# Shaping a nanobody against an HNH domain protein

The target was an HNH domain-containing protein from Pseudomonadota, possibly a single domain of it: MGLKRTEHFGVCTCCGRNTALTFHHLIPRKLHRRTAFKKKYSREELNQGIAVCRSCHNGIHDLYTEMQLAKQFASLTALLADPALQLHFAWVAKQK

The starting binder was a nanobody (VHH) of 123 residues: EVQLVESGGRLVRTGGSLRLSCAASGFTISSALMGWFRQAPGKEREVVAAIDRSGGTPTHASFVKGRFTISRDNAKNTVYLQMNSLKPEDTAVYYCAALGRSRSTGGRLLAYWGQGTQVTVSS

Predicted structure:
Amino acid sequence: MGLKRTEHFGVCTCCGRNTALTFHHLIPRKLHRRTAFKKKYSREELNQGIAVCRSCHNGIHDLYTEMQLAKQFASLTALLADPALQLHFAWVAKQK
Amino acid sequence: EVQLVESGGRLVRTGGSLRLSCAASGFTISSALMGWFRQAPGKEREVVAAIDRSGGTPTHASFVKGRFTISRDNAKNTVYLQMNSLKPEDTAVYYCAALGRSRSTGGRLLAYWGQGTQVTVSS
């Protein structure tokens, strides 16, 4: 996933490290082809996402399923407010 | 059954010190990312400190760096938060948290929470 877009370098939106970045679709890409999502969201809304390092990106998908992410965490604000993710992101922030 | 039990919260004066403990059962803390959170009345829960499985460099929130130290004792299956130079702003319920995997979750990462312990810092 991140390797398709890993040539970007910058500040991770979740942990704040300056490192290689991946792109996390706030509504996970696997769901974009589903009729319910195509009806509910424009192409622009479905393509919204955030730049995050691989470790933060992996933690997001380790903790929550694609459907949970789409239903409960489809915004940066929701991701950053989640205590389980906060614990993970704080840990990642200290990695090199 | 996984349980996290916090203890040690009490009333202390500004400038005082306090050590919180989090006793874990139902899993081994060396297999989990452990952390402390706090929640003041009317505020959102916020991460205070975290320590990884390997006992690597602890992470502390910027607002408590230098005053609080997270540590663990794997033999006692217990995580600690040493709190020094306490301020009234530190008044909150403090929660222990664990982020870990088990066979019963199919290897998925799960978060576990304690019940919390009250810390009150008076002027």
């Amino acid at each position: 996933m991140g390797l398709k877009r890993t040539e970007h370098f910058g500040v991770c939106t979740c942990c704040g490290r300056n490192t290689a970045l991946t792109f996390h679709h706030l509504i996970p890409r696997k769901l974009h082809r589903r009729t319910a999502f195509k009806k509910k969201y424009s192409r622009e809304e479905l393509n919204q996402g955030i730049a995050v390092c691989r470790s933060c990106h992996n933690g997001i998908h380790d903790l929550y399923t694609e459907m949970q992410l789409a239903k409960q965490f489809a915004s940066l604000t929701a991701l950053l407010a989640d205590p389980a993710l906060q614990l993970h992101f704080a840990w990642v922030a200290k990695q090199k | 059954e996984v349980q996290l039990v916090e203890s040690g919260g009490r009333l202390v004066r500004t400038g005082g010190s306090l050590r919180l403990s989090c006793a874990a059962s139902g899993f081994t803390i060396s297999s989990a990312l452990m952390g402390w959170f706090r929640q003041a009345p009317g505020k959102e829960r916020e991460v205070v400190a975290a320590i990884d499985r390997s006992g690597g460099t602890p992470t502390h929130a910027s607002f408590v760096k230098g005053r609080f130290t997270i540590s663990r004792d794997n033999a006692k299956n217990t995580v600690y938060l040493q709190m020094n130079s306490l301020k009234p702003e530190d008044t909150a319920v403090y929660y222990c948290a664990a982020l870990g995997r088990s066979r019963s979750t199919g290897g998925r990462l799960l978060a576990y929470w304690g019940q919390g312990t009250q810390v009150t810092v008076s002027s």

The site on the target was mostly helical and drew on two stretches of chain. One ran from His61 to Thr65 and included the acidic Asp62. The other offered the nonpolar Pro83, Ala84, Leu87, Ala90 and Trp91, interspersed with Gln86, His88, Lys94 and Gln95.

All structures and outcomes here were computed rather than measured. Residues are numbered sequentially along each chain, not by an antibody scheme. Each trial edited the running best and was compared with it.

## The CDR loops: positions 33, 52 and 108

Trial 1 changed the binder's Asp52 to Met in CDR2, the second of its three binding loops. The starting design could not be placed reliably on the target, so none of its residues had contacts to report. The variant ranked lower, and its placement was just as uncertain. A short, charged side chain may have suited this position better than a long, nonpolar one.

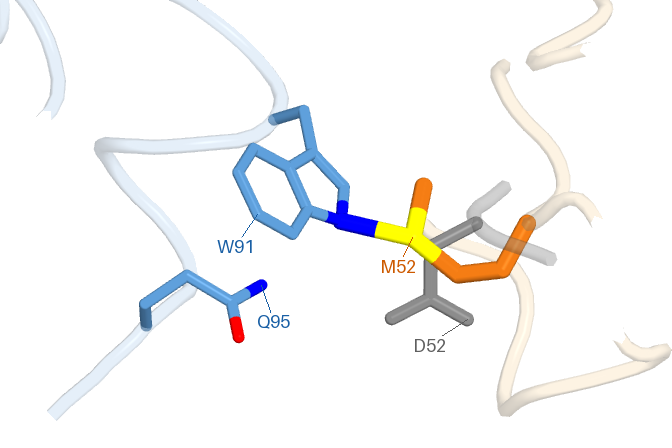
Binder Asp52 to Met beside target Trp91 and Gln95, with the old side chain gray, the new one orange and the target's residues blue. These views use one predicted model apiece and draw its polar contacts as dashes; the text counts only contacts that most of the models share.

Trial 2 turned to CDR1 of the starting design with Leu33 to Ile. The edit was predicted to diminish binding, and no dependable pose emerged. The two side chains are the same size, so the cost may have come from shape: isoleucine branches closer to the backbone.

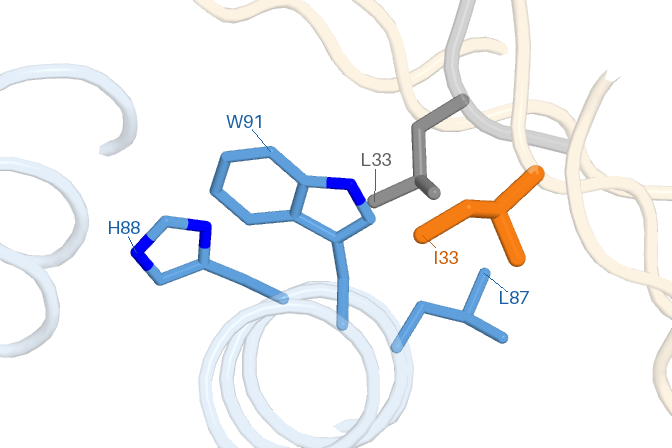
Binder Leu33 to Ile, with target Leu87, His88 and Trp91.

In trial 3, the edit was Asp52 to Leu in CDR2. This variant underperformed in silico and remained unplaced. Leucine has roughly the outline of aspartate but lacks its charge and hydrogen bonding, so together with the methionine result it suggested that polarity mattered here.

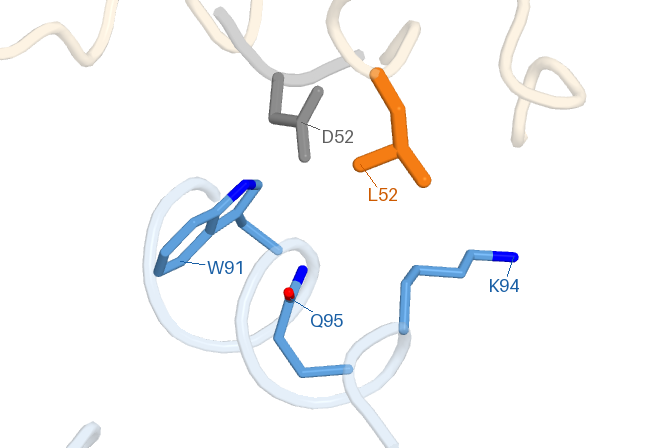
Binder Asp52 to Leu, with target Trp91, Lys94 and Gln95.

Trial 4 paired Gly35 to Lys in CDR1 with Arg108 to Leu in CDR3, adding a positive charge to one loop and removing one from the other. The result was a predicted loss. With no trustworthy pose, there were no contacts to show which edit was responsible.

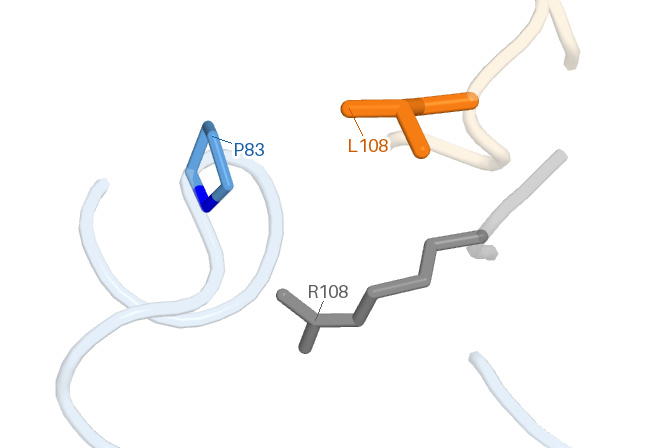
Binder Arg108 to Leu near target Pro83, with the old binder laid onto the new pose.

Trial 5 made CDR3 less charged and more aromatic through Arg101 to Tyr, Arg108 to Leu and Leu109 to Phe. The variant was less likely to bind, by the model, and had no settled position on the target. Extra hydrophobic surface on this loop was apparently not enough to define an interface.

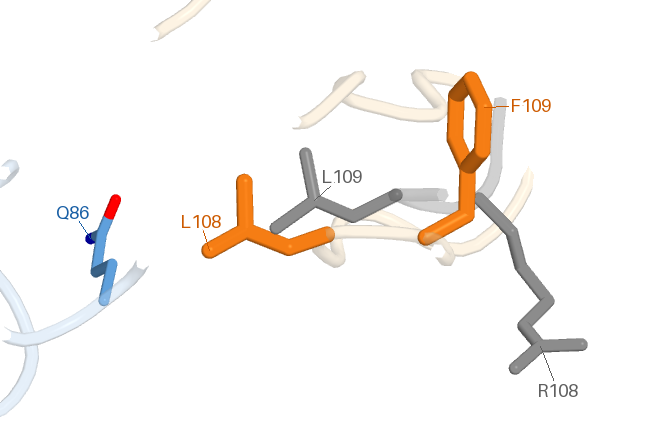
Binder Arg108 to Leu and Leu109 to Phe near target Gln86, with the old binder laid onto the new pose.

## The flanks of the CDR loops

Trial 6 changed Gly35 to Tyr in CDR1, putting an aromatic ring where there had been no side chain. It ranked about level with the running best and was not kept. The position seemed to tolerate bulk, although the pose stayed unresolved.

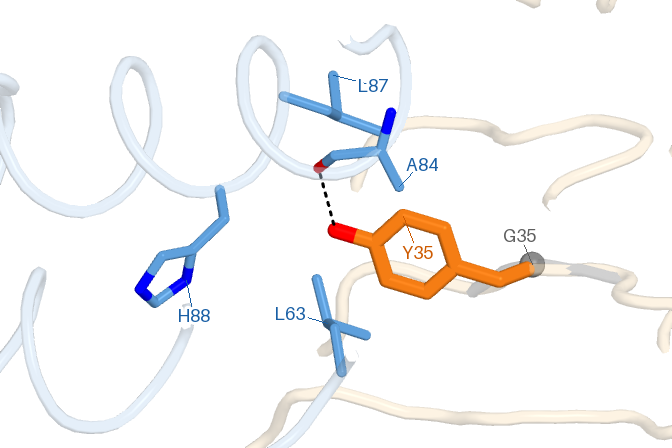
Binder Gly35 to Tyr with target Leu63, Ala84, Leu87 and His88, the old binder overlaid on the new pose.

Trial 7 introduced a negative charge into CDR2 with Thr59 to Asp. The variant ranked lower, again without a reliable placement. One possible reason is that aspartate is more costly than threonine to remove from water.

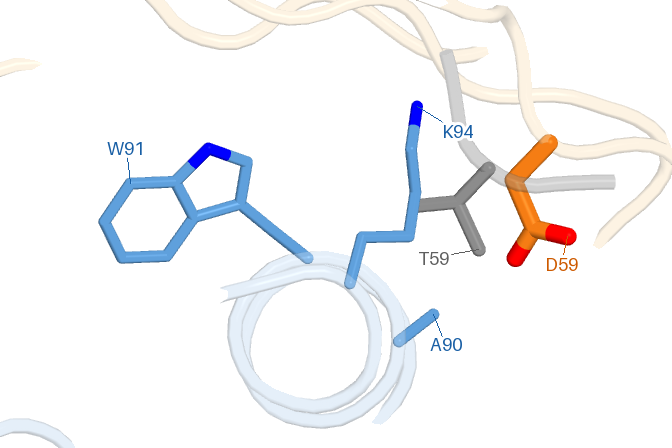
Binder Thr59 to Asp, with target Ala90, Trp91 and Lys94.

Trial 8 edited all three binder loops with Leu33 to Ser, Asp52 to Gly and Ala97 to Tyr. Together they were predicted to diminish binding, and no clear pose appeared. Positions 33 and 52 had each been sensitive on their own, but this loss could not be assigned to any one edit.

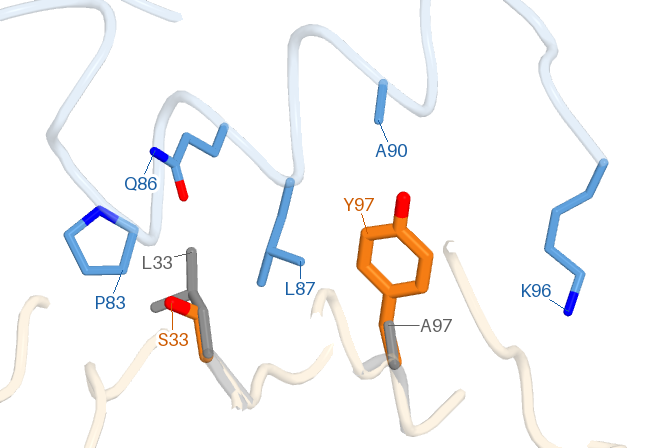
Binder Leu33 to Ser and Ala97 to Tyr with target Pro83, Gln86, Leu87, Ala90 and Lys96, the old binder overlaid on the new pose.

Trial 9 combined Ala50 to Trp in CDR2 with Leu99 to Asn in CDR3. The pair underperformed in silico. Crowding by tryptophan or the loss of a nonpolar leucine could have contributed, but the structure was too uncertain to tell.

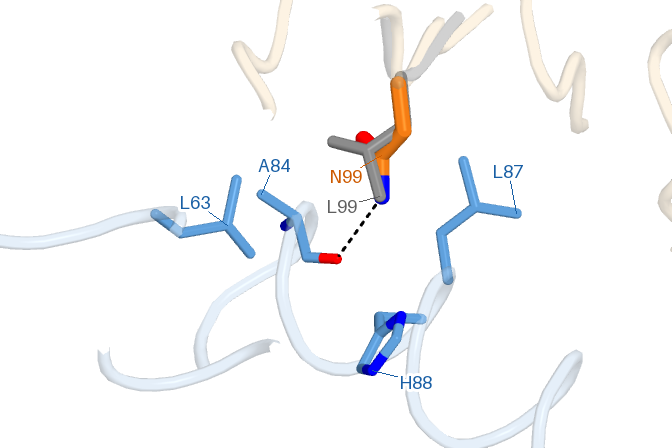
Binder Leu99 to Asn, with target Leu63, Ala84, Leu87 and His88.

Trial 10 changed Thr59 to Val in CDR2, exchanging a hydroxyl for a methyl group. This was a large predicted gain, and the variant became the running best. The nanobody now took a well-defined pose, with its Val59 resting against target Trp91 and Lys94. Valine and threonine have nearly the same shape, so the likely difference was polarity. A tryptophan ring and the hydrocarbon stem of a lysine suit a nonpolar neighbor, which would also explain why aspartate had ranked below threonine.

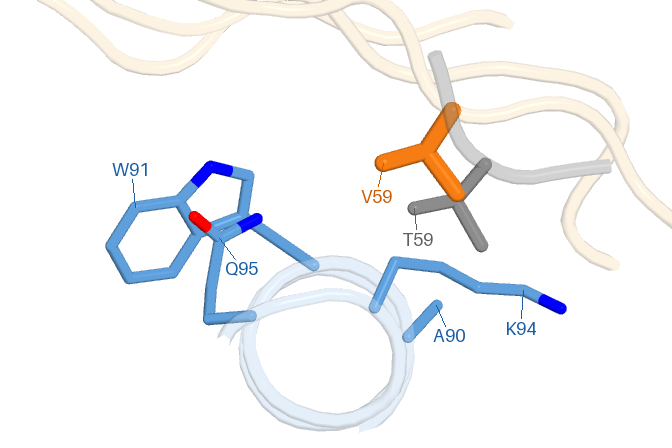
Binder Thr59 to Val, with target Ala90, Trp91, Lys94 and Gln95.

## CDR3 and the stretch around target Asp62

Trial 11 changed Leu110 to Val in CDR3, where the leucine had no consistent contact with the target. Predicted binding was essentially unchanged, and the edit was not kept. Valine made no lasting contact either, which probably explained the indifference.

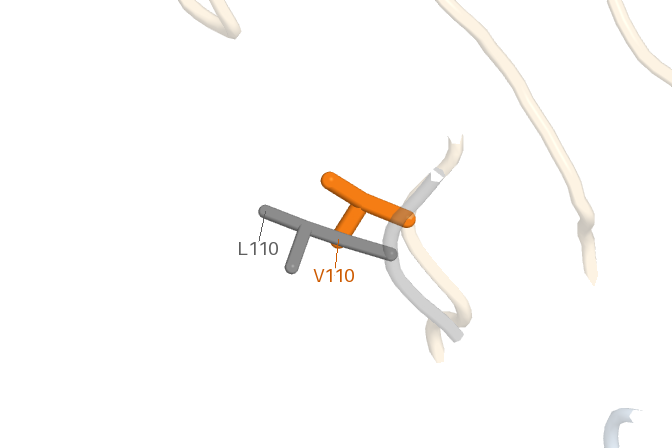
Binder Leu110 to Val, with no target residue close enough to be drawn.

Trial 12 combined Arg53 to Phe in CDR2 with Ala97 to Val and Arg108 to Lys in CDR3. Arg53 had no regular partner, Ala97 grazed target Leu87, and Arg108 lightly brushed the target from His61 to Thr65. The variant was far less likely to bind, by the model, and the defined pose disappeared. Such faint contacts did not explain so large a loss, though one or more of these residues may have supported the shape of the loops.

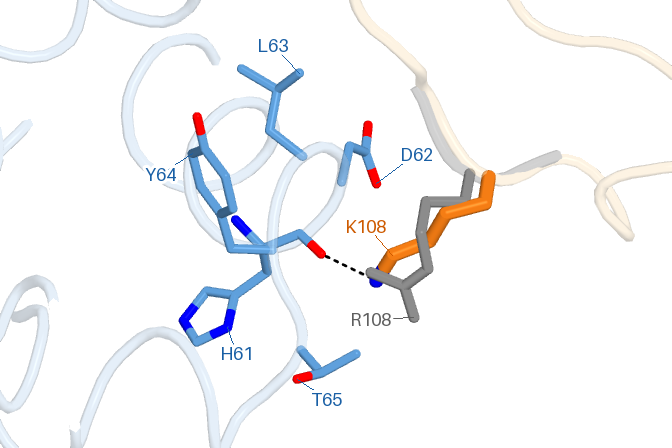
Binder Arg108 to Lys, with target His61, Asp62, Leu63, Tyr64 and Thr65.

Trial 13 changed Arg101 to Lys in CDR3, where the arginine formed a salt bridge with target Asp62. The variant ranked about the same, so arginine stayed. Lysine only just reached Asp62. Either a nearby positive charge was sufficient, or the bridge contributed little in the first place.

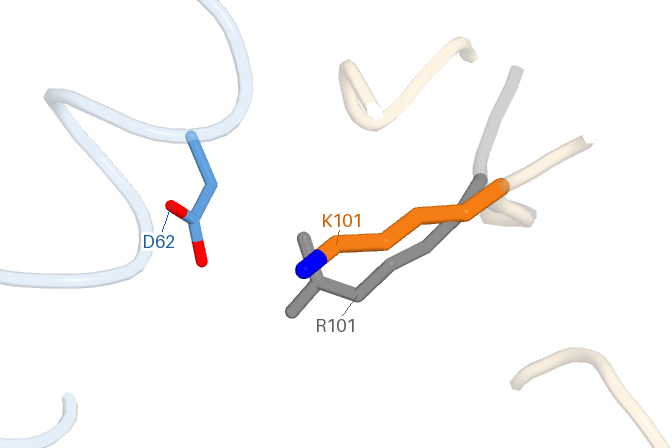
Binder Arg101 to Lys, with target Asp62.

## CDR2 and CDR3 along the target helix

Trial 14 brought together Pro58 to Thr in CDR2 with Ser102 to Arg and Leu110 to Val in CDR3. None of the old residues had a stable contact with the target. The variant outperformed the running best in silico, and all three edits were carried forward.

Thr58 skimmed target Lys94, while the other two still had no steady partner. Elsewhere, the binder's Leu99 traded target Ala84 and Leu87 for Leu63, and its Val47 lost touch with target Gln86. These shifts gave no clear explanation. Since Leu110 to Val had been neutral alone, the gain probably involved at least one of the other edits, perhaps through loop shape or charge.

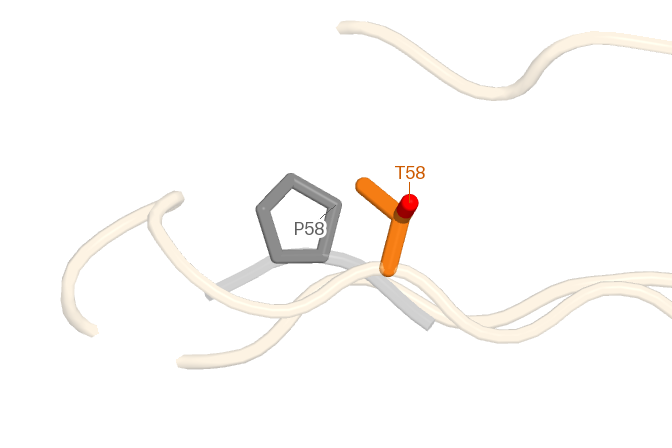
Binder Pro58 to Thr, with no target residue close enough to be drawn.

Trial 15 made three binder edits: Val59 to Thr, Gly100 to Leu and Val110 to Glu. Val59 had been sitting against target Ala90 and Lys94, and the other two had no persistent contacts. The combination was a predicted loss. Thr59 kept the same neighbors and Glu110 grazed target Leu63, but the binder's Asp52 and Leu99 lost their packing against target Trp91 and Leu63, respectively. The hydroxyl at position 59 was a plausible cause, though this trial did not isolate it.

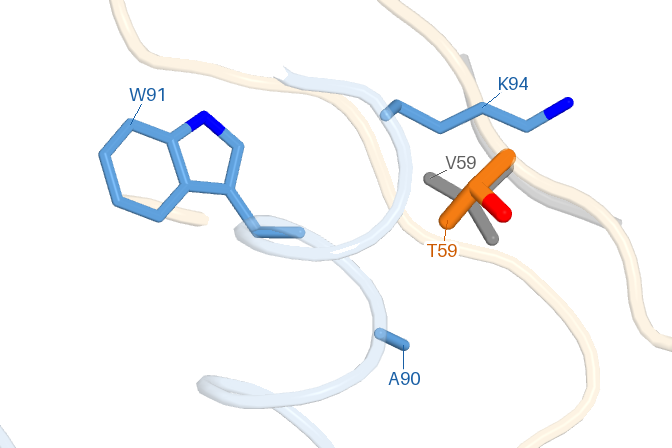
Binder Val59 to Thr, with target Ala90, Trp91 and Lys94.

Trial 16 made the Val59 to Thr edit alone, at the same contact with target Ala90 and Lys94. It ranked far lower than the running best. Threonine still lay against both residues, but the binder's Asp52 again lost its packing on target Trp91. Filling the space was apparently insufficient when the side chain carried a polar group. The milder loss in trial 15 suggested that its other edits had partly offset this one.

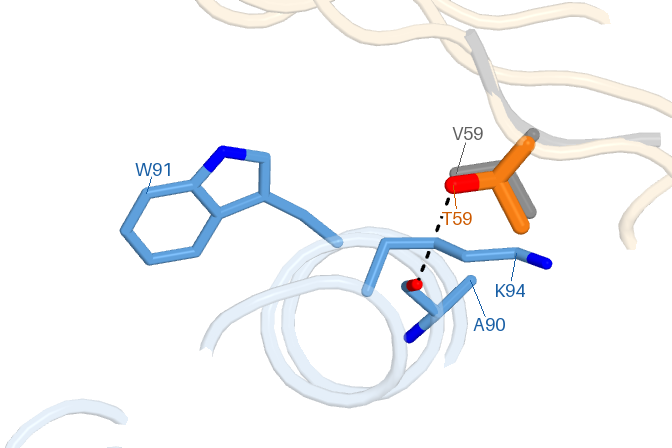
Binder Val59 to Thr, shown beside target Ala90, Trp91 and Lys94.

Trial 17 paired Thr57 to Ile in CDR2 with Ala111 to Leu in CDR3. Thr57 had leaned on target Lys94, while Ala111 scarcely reached target Ala84. The pair was predicted to boost binding, and this variant became the running best.

Ile57 kept the Lys94 contact, and the longer Leu111 settled against target Pro83 and Ala84. The binder's Val47 now met target Gln86 and Leu87, and its Asp52 gained a hydrogen bond to target Trp91. In exchange, binder Phe37, Arg45 and Leu99 gave up contacts with target Gln86, Pro83 and Leu63, respectively. More nonpolar surface at both ends of the helix may have seated the nanobody better, but neither edit could be credited alone.

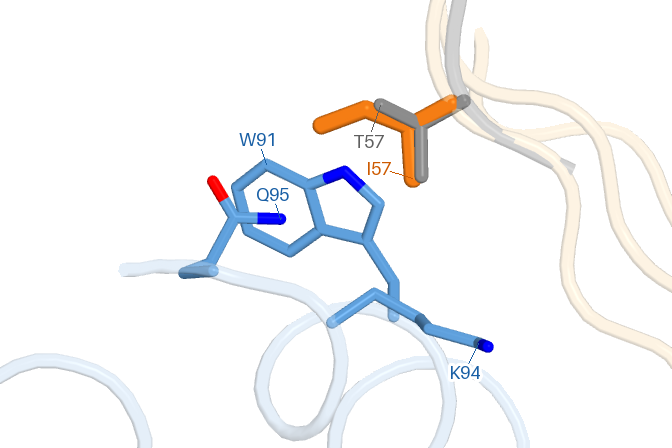
Binder Thr57 to Ile, with target Trp91, Lys94 and Gln95.

Trial 18 changed the binder's Asp52 to Gln and Arg108 to Asn. Asp52 had both packed against and hydrogen bonded to target Trp91. Arg108 had hydrogen bonded to the backbone of target His61 and lain against target Leu63. The outcome was a large predicted loss, and the nanobody could no longer be placed reliably. Both replacements were uncharged, glutamine longer than aspartate and asparagine much shorter than arginine, so either could have spoiled the geometry of a hydrogen bond.

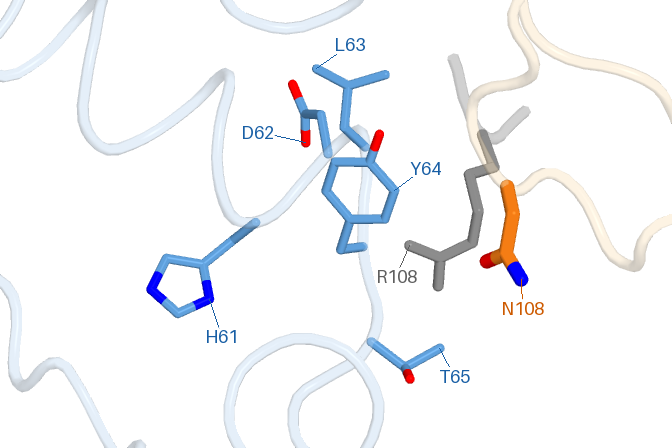
Binder Arg108 to Asn, with target His61, Asp62, Leu63, Tyr64 and Thr65.

## The interface as a whole

The best design overall came from trial 17: EVQLVESGGRLVRTGGSLRLSCAASGFTISSALMGWFRQAPGKEREVVAAIDRSGGITVHASFVKGRFTISRDNAKNTVYLQMNSLKPEDTAVYYCAALGRRRSTGGRLVLYWGQGTQVTVSS

It differed from the start by Thr57 to Ile, Pro58 to Thr, Thr59 to Val, Ser102 to Arg, Leu110 to Val and Ala111 to Leu. It ranked far higher than the starting design, and its interface was predicted with confidence.

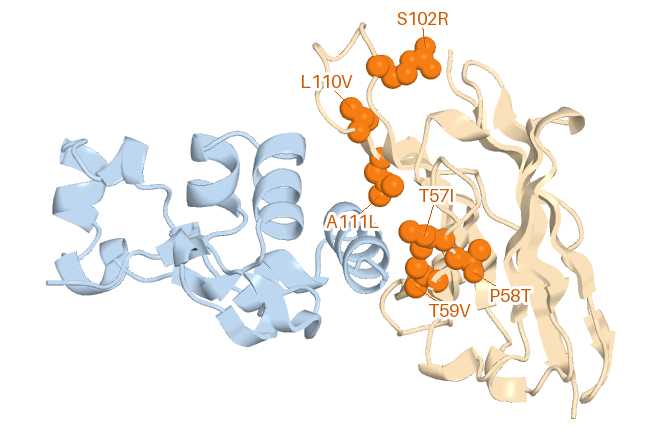
The whole final complex, with the target pale blue, the binder pale orange and the side chains that differ from the start as orange spheres.

The predictions favored a largely nonpolar binder face along the target from Pro83 to Lys94. The clearest preference was at binder position 59, beside target Ala90 and Lys94, where a small hydrophobic valine far outranked threonine. Binder Ile57 on target Lys94 and binder Leu111 on target Pro83 and Ala84 were favored as a pair. Between them, binder Leu33, preferred over isoleucine, covered target Leu87 and Trp91, and binder Leu99 met target His88. The nanobody's framework completed this face, with Phe37, Val47 and Trp113 over the patch formed by target Pro83, Gln86 and Leu87.

Polar side chains had specific places. The predictions favored keeping aspartate at binder position 52, where it hydrogen bonded to target Trp91. In CDR3, Arg108 reached the backbone of target His61, while Leu109 lay against target Asp62 and Leu63 and formed a backbone-to-backbone hydrogen bond with Asp62. Every variant lacking Arg108 ranked lower, although each also carried other edits. Binder Arg101 formed a salt bridge with target Asp62, but lysine served about equally well there.

By the model, the edits to avoid were a hydroxyl or negative charge at binder position 59, a nonpolar replacement for binder Asp52 and, less certainly, any replacement for binder Arg108.